# Side-chain preferences of a nanobody against an ArsR family regulator

The target is a bacterial transcriptional regulator of the ArsR family. The site the nanobody addresses is formed by helices and their adjoining loops.

Target sequence: MLEVLFGSKNAERVLQYLLSKESGYIREIAQFYEVSPSVIKKQLDKFELANIIVGKNLANIRMYELNKRYAFYEELVALLKKARSTYSDEERMKLIRKKRTRPRANNKPLIMRNKNEK

Starting nanobody (VHH): EVQLVESGGGLVQAGGSLRLFCAASGFTVGSYIMAWLRQAPGKRREWVADIDSSGNIFYADSVKDRFTISRDNAKNTVSLQMNSLKPEDTAIYFCAREGDYDDDGGASAEGGYAYWGQGTQVTVSS

Here is the predicted structure of the unmutated complex.
Amino acid sequence: MLEVLFGSKNAERVLQYLLSKESGYIREIAQFYEVSPSVIKKQLDKFELANIIVGKNLANIRMYELNKRYAFYEELVALLKKARSTYSDEERMKLIRKKRTRPRANNKPLIMRNKNEK
Amino acid sequence: EVQLVESGGGLVQAGGSLRLFCAASGFTVGSYIMAWLRQAPGKRREWVADIDSSGNIFYADSVKDRFTISRDNAKNTVSLQMNSLKPEDTAIYFCAREGDYDDDGGASAEGGYAYWGQGTQVTVSS
């Protein structure tokens, strides 16, 4: 959808992932899209150099997120949300589903208000 | 102008080794992300290994510690050494190069690769 504007399909993919999942590292994003880590790394490096995303080192990985201080952050988020709304239901649901976390004993297991409404 | 030609495929017994070669022309392999991908019968093409212009290397989990990608800038080739081969490694193996911009550079832009070779068959018998 936005690949012509961003320069590649993988450029749109990394921004959509970071919008929808809030953060990510190279291998995680590459596995999500079933592509090589090198093509994801290239896009992340490009956006980080331009200060569109920010990264921080956590142990042996670099974790990335959208830069909320980017001058056009709100416009970028709006554009990405609009593009995401045109994706197939399958693609959109894969993006908006939260990352898997280990359930805690005091949390409601597998039953959330949003899941029951579906 | 950009051409990639794979070679070195063949029939090998499980546990054996095979080395694939990719000869490139029309560009310098050291300036681009170069990759090996494979496609088993009835399956989608999957990424196997890649090497970027800085020499960073990544492998798919299924081949890690068994396969080694390397680059020879003098010969303008990329190689894939495949050890401890398994029947599930049976596939057509493709050499690929990243595109220069968005995916307009090739007929298939799977995973951000715009240029592809014709592939070489690897068959691992049990």

Residues are numbered sequentially along each chain, not by an antibody scheme. All structures and changes in binding come from computation, not measurement.

The site centres on target residues Glu34 to Lys42. In the starting design, nanobody Asp50 and Tyr113 hydrogen-bond to this stretch, while Ile33, Trp47 and Phe58 rest against it. Nanobody Arg44, Asp61 and Glu98 form salt bridges with target Glu34, Arg27 and Lys42, respectively. All edits are to the nanobody.

## 1. Phe58Asp

Phe58 in CDR2 lies against target Pro37 and Ser38. With aspartate there, the variant scores far below the start and is set aside. No reliable binding pose emerges, probably because a short carboxylate cannot replace an aromatic face against the nonpolar proline ring.

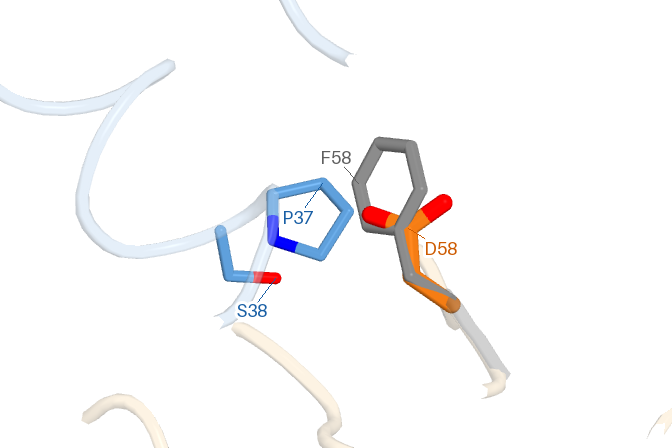
Phe58Asp overlaid on the earlier pose by target Pro37 and Ser38, with the old side chain gray, the new one orange and target residues blue. Dashes in these pictures mark polar contacts in a single prediction; some don't hold up in repeat predictions, and the text doesn't count them.

## 2. Asp103Lys/Gly111Leu

In CDR3, Asp103 grazes target Ser8, and Gly111 grazes target Val35 and Val39. The variant scores level with the start, which is retained. The pose shifts, Lys103 finds no lasting partner, and Leu111 only brushes target Glu34, Val35 and Val39. Neither seems to add a substantial interaction.

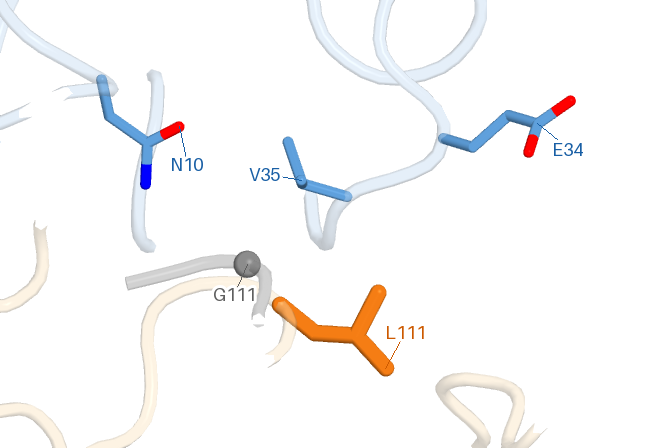
Gly111Leu with target Asn10, Glu34 and Val35.

## 3. Tyr101His/Gly111His

Histidines replace CDR3 Tyr101, which just reaches target Gly7, and Gly111, beside target Val35 and Val39. The pair is predicted to improve binding and becomes the best design so far.

His101 remains peripheral, but His111 hydrogen-bonds to the backbone of target Glu34 and makes a backbone-to-backbone bond with target Ser36. Nanobody Asp52 also gains a salt bridge to target Lys41. Fastening CDR3 to the target loop plausibly explains the gain, although the edits are not separated.

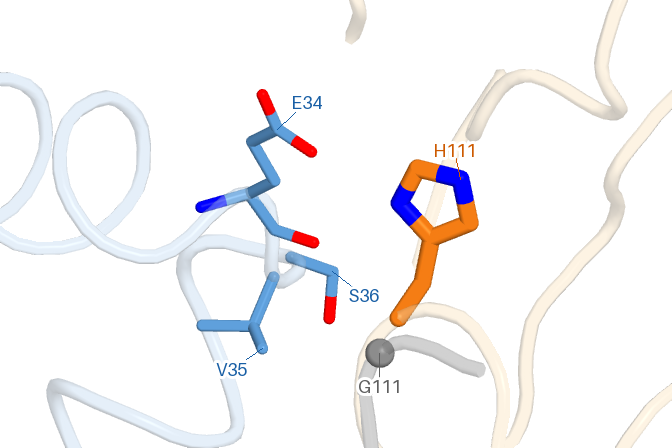
Gly111His with target Glu34, Val35 and Ser36, the old binder overlaid on the new pose.

## 4. Ile57Glu

Ile57 in CDR2 has no consistent contact with the target. The glutamate variant underperforms the best design so far in silico and is dropped. Glu57 skims target Lys115 and Asn116, while nanobody Phe58 and Asp104 meet target Met112 and Lys9, respectively. These additions may not repay the loss of His111's backbone bond to target Ser36.

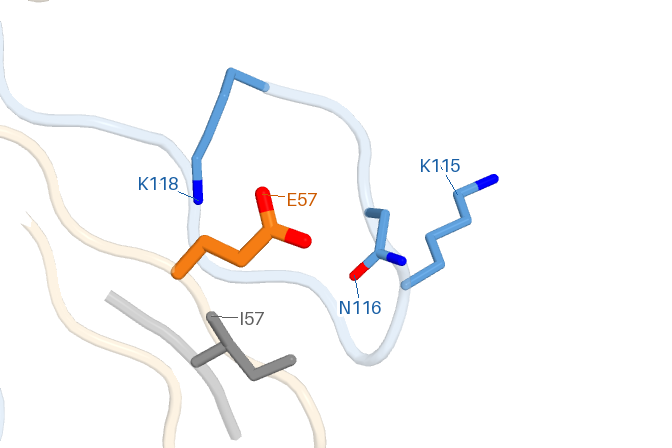
Ile57Glu with target Lys115, Asn116 and Lys118.

## 5. Ile33Asn/Tyr59Thr

Ile33 in CDR1 sits against target Ser38, Val39 and Lys42, and Tyr59 in CDR2 hydrogen-bonds through its backbone to target Arg27. By the model, this variant is less likely to bind, and it is not kept. Thr59 preserves the backbone bond, whereas Asn33 trades the packing for a hydrogen bond to the backbone of target Ser38. Lost nonpolar contact is the likelier cause, though either edit could contribute.

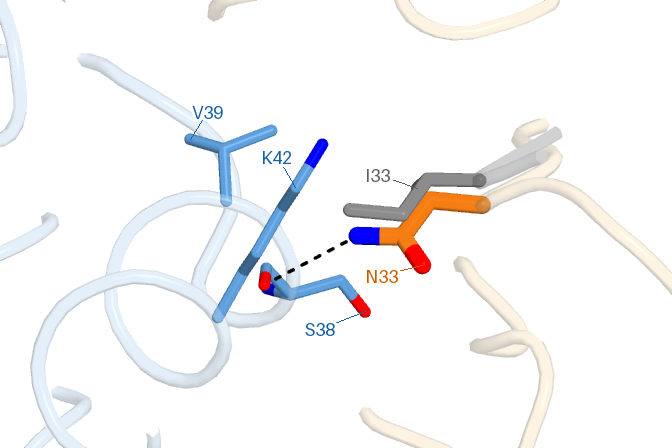
Ile33Asn with target Ser38, Val39 and Lys42.

## 6. Asn56Glu/Gly112Val

Asn56 in CDR2 leans on target Lys41, and Gly112 in CDR3 lightly touches target Val35 and Val39. Together the edits are predicted to impair binding and are discarded. Glu56 adds a salt bridge to target Lys41 and Val112 presses on target Val39, but the pose moves. His111 loses both hydrogen bonds, and nanobody Asp50 loses its bond to the backbone of target Ser38. Bulk at position 112 may displace the loop.

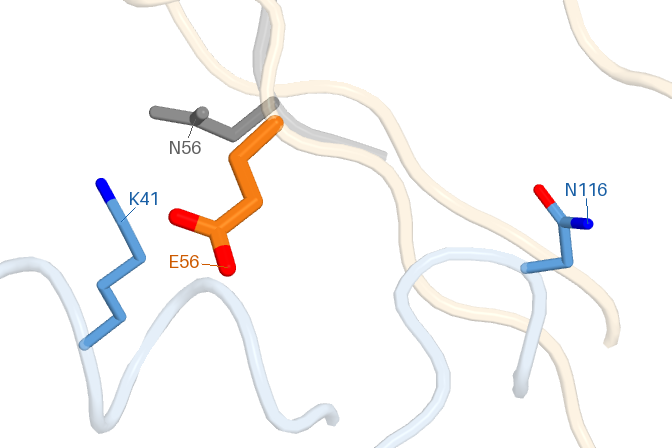
Asn56Glu with target Lys41 and Asn116.

## 7. Ile51Leu/Tyr59His

In CDR2, Ile51 scarcely meets target Ser38, and the Tyr59 backbone bonds to target Arg27. Predicted binding is essentially unchanged, so variant 3 stands. Leu51 and His59 reproduce both contacts, which presumably depend little on these side chains.

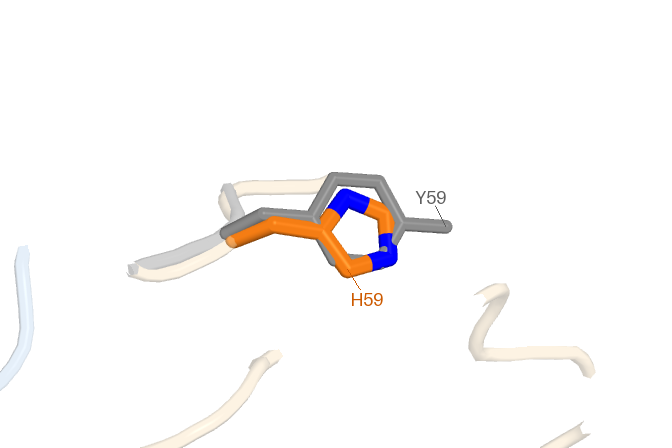
Tyr59His, with the old binder overlaid on the new pose and no target residue near enough to draw.

## 8. Asp50Gln/Tyr113Trp

Asp50 in CDR2 hydrogen-bonds to target Ser36 and Ser38, including the latter's backbone. Tyr113 in CDR3 bonds to target Ser36 and lies against it and Val39. The variant is predicted to bind far worse and is rejected. The model cannot place it with confidence. Glutamine may disrupt the serine bonds, or tryptophan may crowd the site, and the pair cannot distinguish these effects.

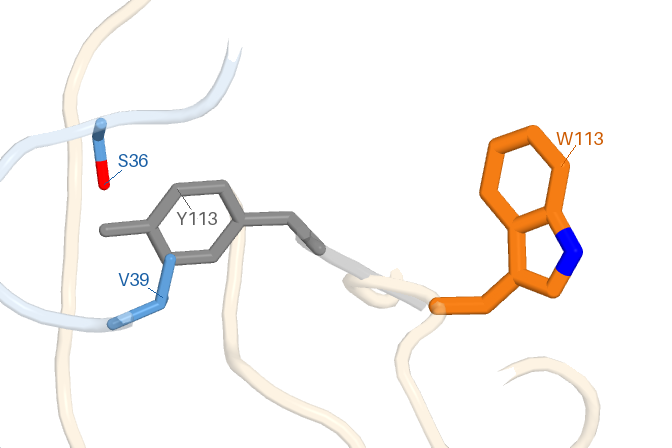
Tyr113Trp overlaid on the earlier pose, with target Ser36 and Val39.

## 9. Asp52Lys

Asp52 in CDR2 forms a salt bridge with target Lys41. The charge reversal scores far below the best design so far and is not retained. No dependable pose results, and repulsion between the two lysines is a reasonable explanation.

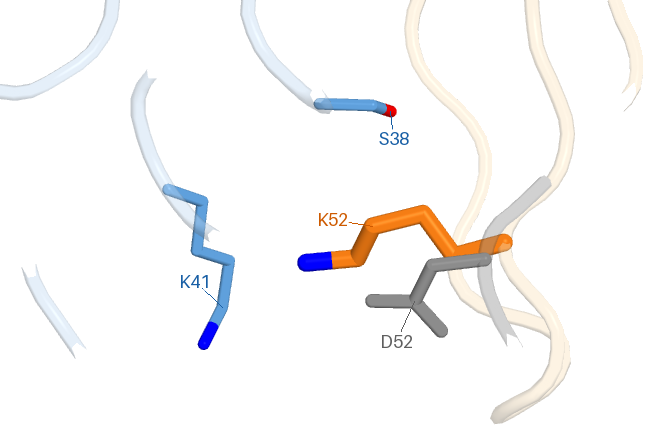
Asp52Lys with target Ser38 and Lys41.

## 10. Asp50Lys

Here Asp50, the hydrogen-bonding partner of target Ser36 and Ser38, is changed alone. The model finds this variant far less likely to bind, so aspartate stays. The complex has no well-defined arrangement. A long, positive side chain cannot accept hydrogen bonds as a compact carboxylate does, which probably undoes the serine network.

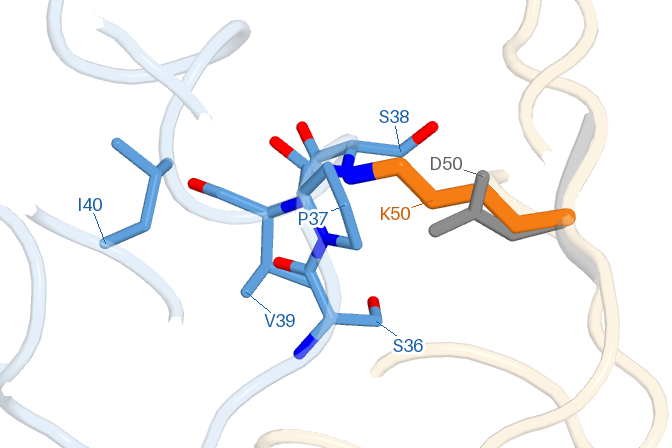
Asp50Lys overlaid on the earlier pose, with target Ser36 through Ile40.

## 11. Gly112Met

Gly112 makes only glancing contact with target Val35 and Val39. Methionine underperforms it in silico and is not adopted. The new side chain packs against both valines, but the pose shifts, His111 loses both hydrogen bonds, and nanobody Tyr113 no longer rests on target Ser36. Glycine's small size or flexibility may be what lets its neighbours settle.

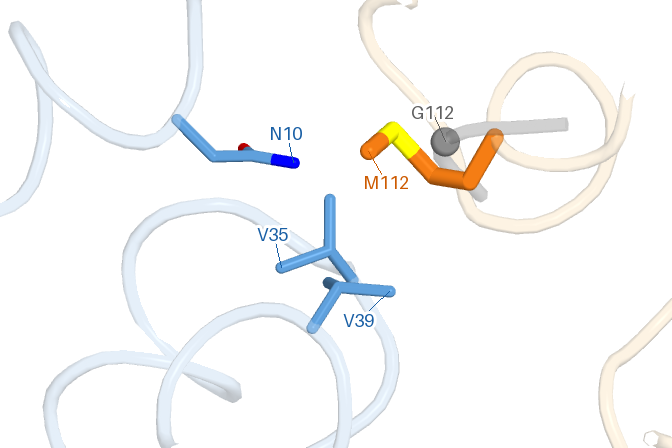
Gly112Met with target Asn10, Val35 and Val39.

## 12. Tyr113Met

Tyr113 hydrogen-bonds to target Ser36 and covers both it and Val39. The methionine variant scores above variant 3 and becomes the best design so far. In a shifted pose, Met113 only brushes those residues, and the salt bridge from nanobody Asp52 to target Lys41 disappears. The contacts do not explain the improvement.

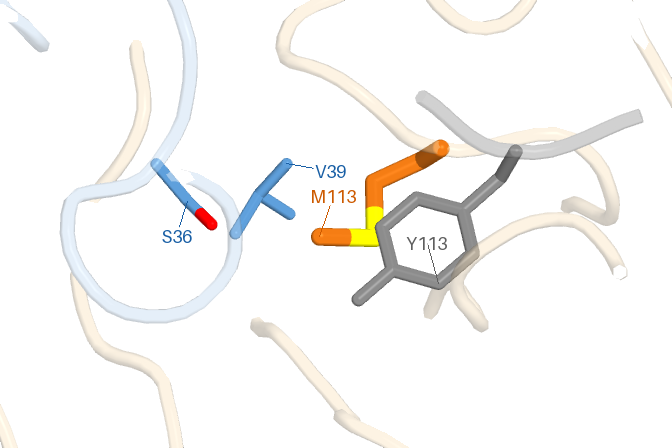
Tyr113Met with target Ser36 and Val39.

## 13. Phe58Gln/His101Asn

Phe58 now nestles among target Ile26, Pro37, Ser38 and Lys41, while His101 rests on target Gly7. The edits are predicted to impair binding severely and are not carried forward. Gln58 hydrogen-bonds to target Arg27 but keeps only Pro37 of its former partners. Asn101 makes no stable contact, and nanobody Trp47 gains one with target Arg27. Losing the aromatic ring is the probable cost, in line with variant 1.

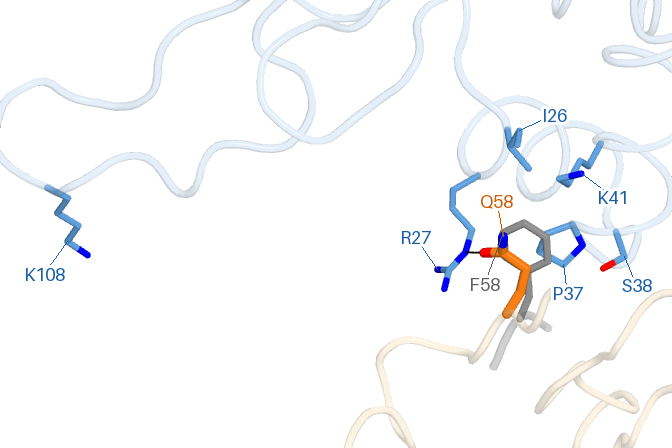
Phe58Gln with target Ile26, Arg27, Pro37, Ser38 and Lys41.

## 14. Gly112Leu

Gly112 lies at the edge of contact with target Asn10, Val35 and Val39. With leucine, the design is predicted to bind far worse, so glycine remains. Leu112 meets target Val35, and nanobody Asp102 gains a salt bridge to target Lys42, but the pose moves and His111 again loses both hydrogen bonds. A side chain here appears to lever CDR3 off the target backbone.

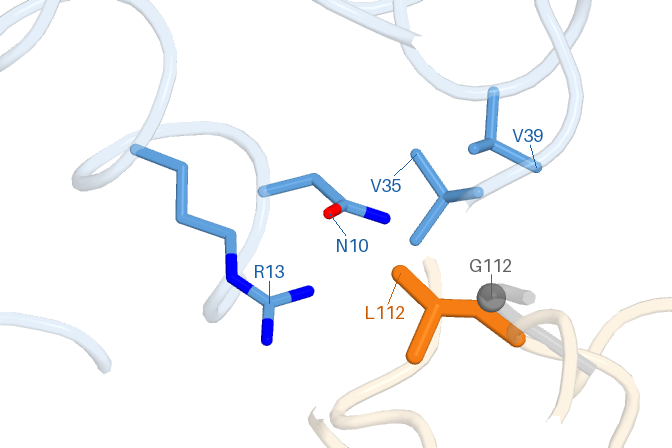
Gly112Leu with target Asn10, Arg13, Val35 and Val39.

## 15. His101Asn/His111Trp

His101 contacts target Gly7, and His111 bonds to the backbone of target Glu34 and Ser36. This variant outperforms variant 12 in silico and becomes the best design so far.

In an adjusted pose, Trp111 keeps the Ser36 bond and exchanges the other for packing against target Glu34 and Val35. Asn101 grazes target Gly7 and Ser8, and nanobody Trp47 reaches target Arg27. The broad indole ring probably covers the loop better, although Asn101 may share the credit.

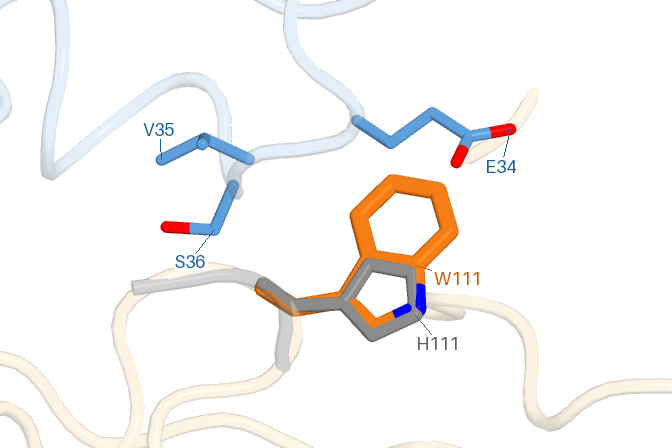
His111Trp with target Glu34, Val35 and Ser36.

## 16. Ile33Leu/Glu98Asp

Ile33 spans target Ser38, Val39 and Lys42, and Glu98 in CDR3 forms a salt bridge with that lysine. The variant scores far below the best design so far and is dropped. Asp98 keeps the bridge, but the pose shifts and Leu33 loses contact with the lysine. Altered branching, a shorter acid or both may spoil a close fit.

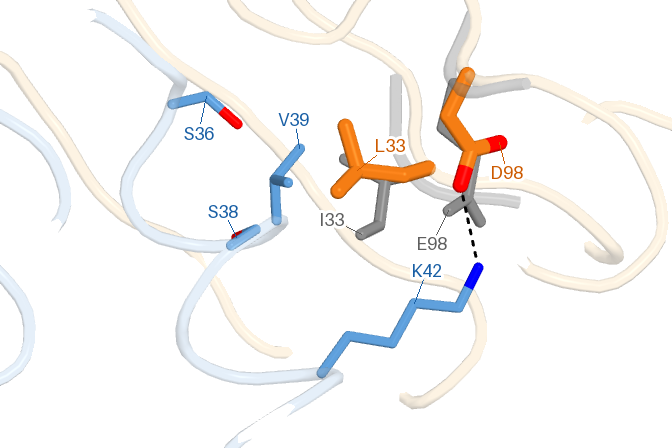
Ile33Leu/Glu98Asp with target Ser36, Ser38, Val39 and Lys42.

## 17. Ile33Asn/Tyr59Phe

Ile33, against target Ser38, Val39 and Lys42, changes along with Tyr59, whose backbone bonds to target Arg27. By the model, binding becomes far less likely, and neither edit is kept. Asn33 engages only target Ser38, bonding to its backbone. Phe59 merely brushes target Arg27, which nanobody Phe58 also releases. New salt bridges from nanobody Asp52 and Asp102 to target Lys41 and Lys42 apparently cannot offset these losses.

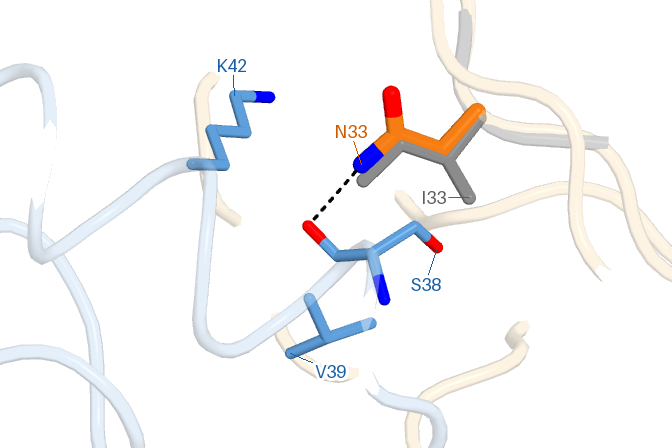
Ile33Asn with target Ser38, Val39 and Lys42, the old binder overlaid on the new pose.

## 18. Asn56Glu/Trp111Val

Asn56 rests on target Lys41, while Trp111 covers target Glu34 and Val35 and bonds to the Ser36 backbone. The variant underperforms by a wide margin in silico and is set aside. The pose shifts, and Val111 keeps the backbone bond but not the packing. Nanobody Glu56 and Asp52 form salt bridges to target Lys41, while Phe58 leaves target Arg27. Lost aromatic coverage may be responsible, but Asn56Glu, also present in variant 6, cannot be excluded.

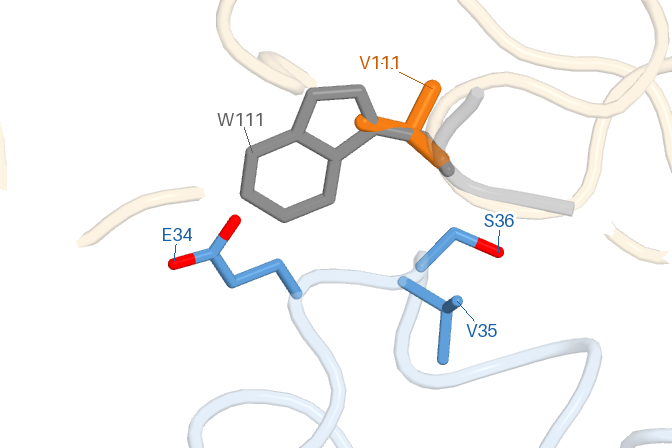
Trp111Val with target Glu34, Val35 and Ser36.

## What the target wants from a binder

The best design overall is variant 15, which carries Tyr101Asn/Gly111Trp/Tyr113Met relative to the start. It is predicted to bind far better than the start, with a confidently modelled interface.

Final sequence: EVQLVESGGGLVQAGGSLRLFCAASGFTVGSYIMAWLRQAPGKRREWVADIDSSGNIFYADSVKDRFTISRDNAKNTVSLQMNSLKPEDTAIYFCAREGDNDDDGGASAEWGMAYWGQGTQVTVSS

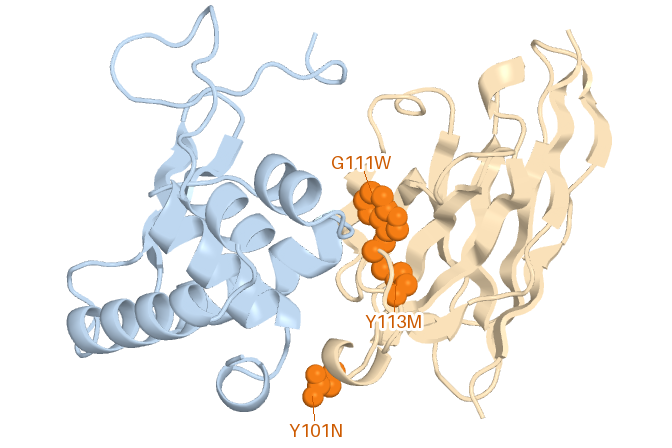
The final complex, with the target pale blue, the binder pale orange and side chains that differ from the start as orange spheres.

The predictions favor a compact acid at nanobody position 50 to bond with target Ser36 and Ser38, flanked by nonpolar packing from isoleucine at 33, tryptophan at 47 and phenylalanine at 58. Around this core, nanobody Arg44, Asp61 and Glu98 complement the charges of target Glu34, Arg27 and Lys42, though none is tested alone. Position 59 acts through its backbone and appears to tolerate histidine.

In CDR3, the predictions favor an aromatic residue at 111, backbone-bonded to target Ser36, followed by glycine at 112 and methionine rather than tyrosine at 113. They disfavor lysine at 50 or 52, glutamate at 57, bulk at 112, and designs with polar replacements at 33 or 58. Extra salt bridges do not rescue predicted binding in variants that give up central packing or the bonds to the target backbone.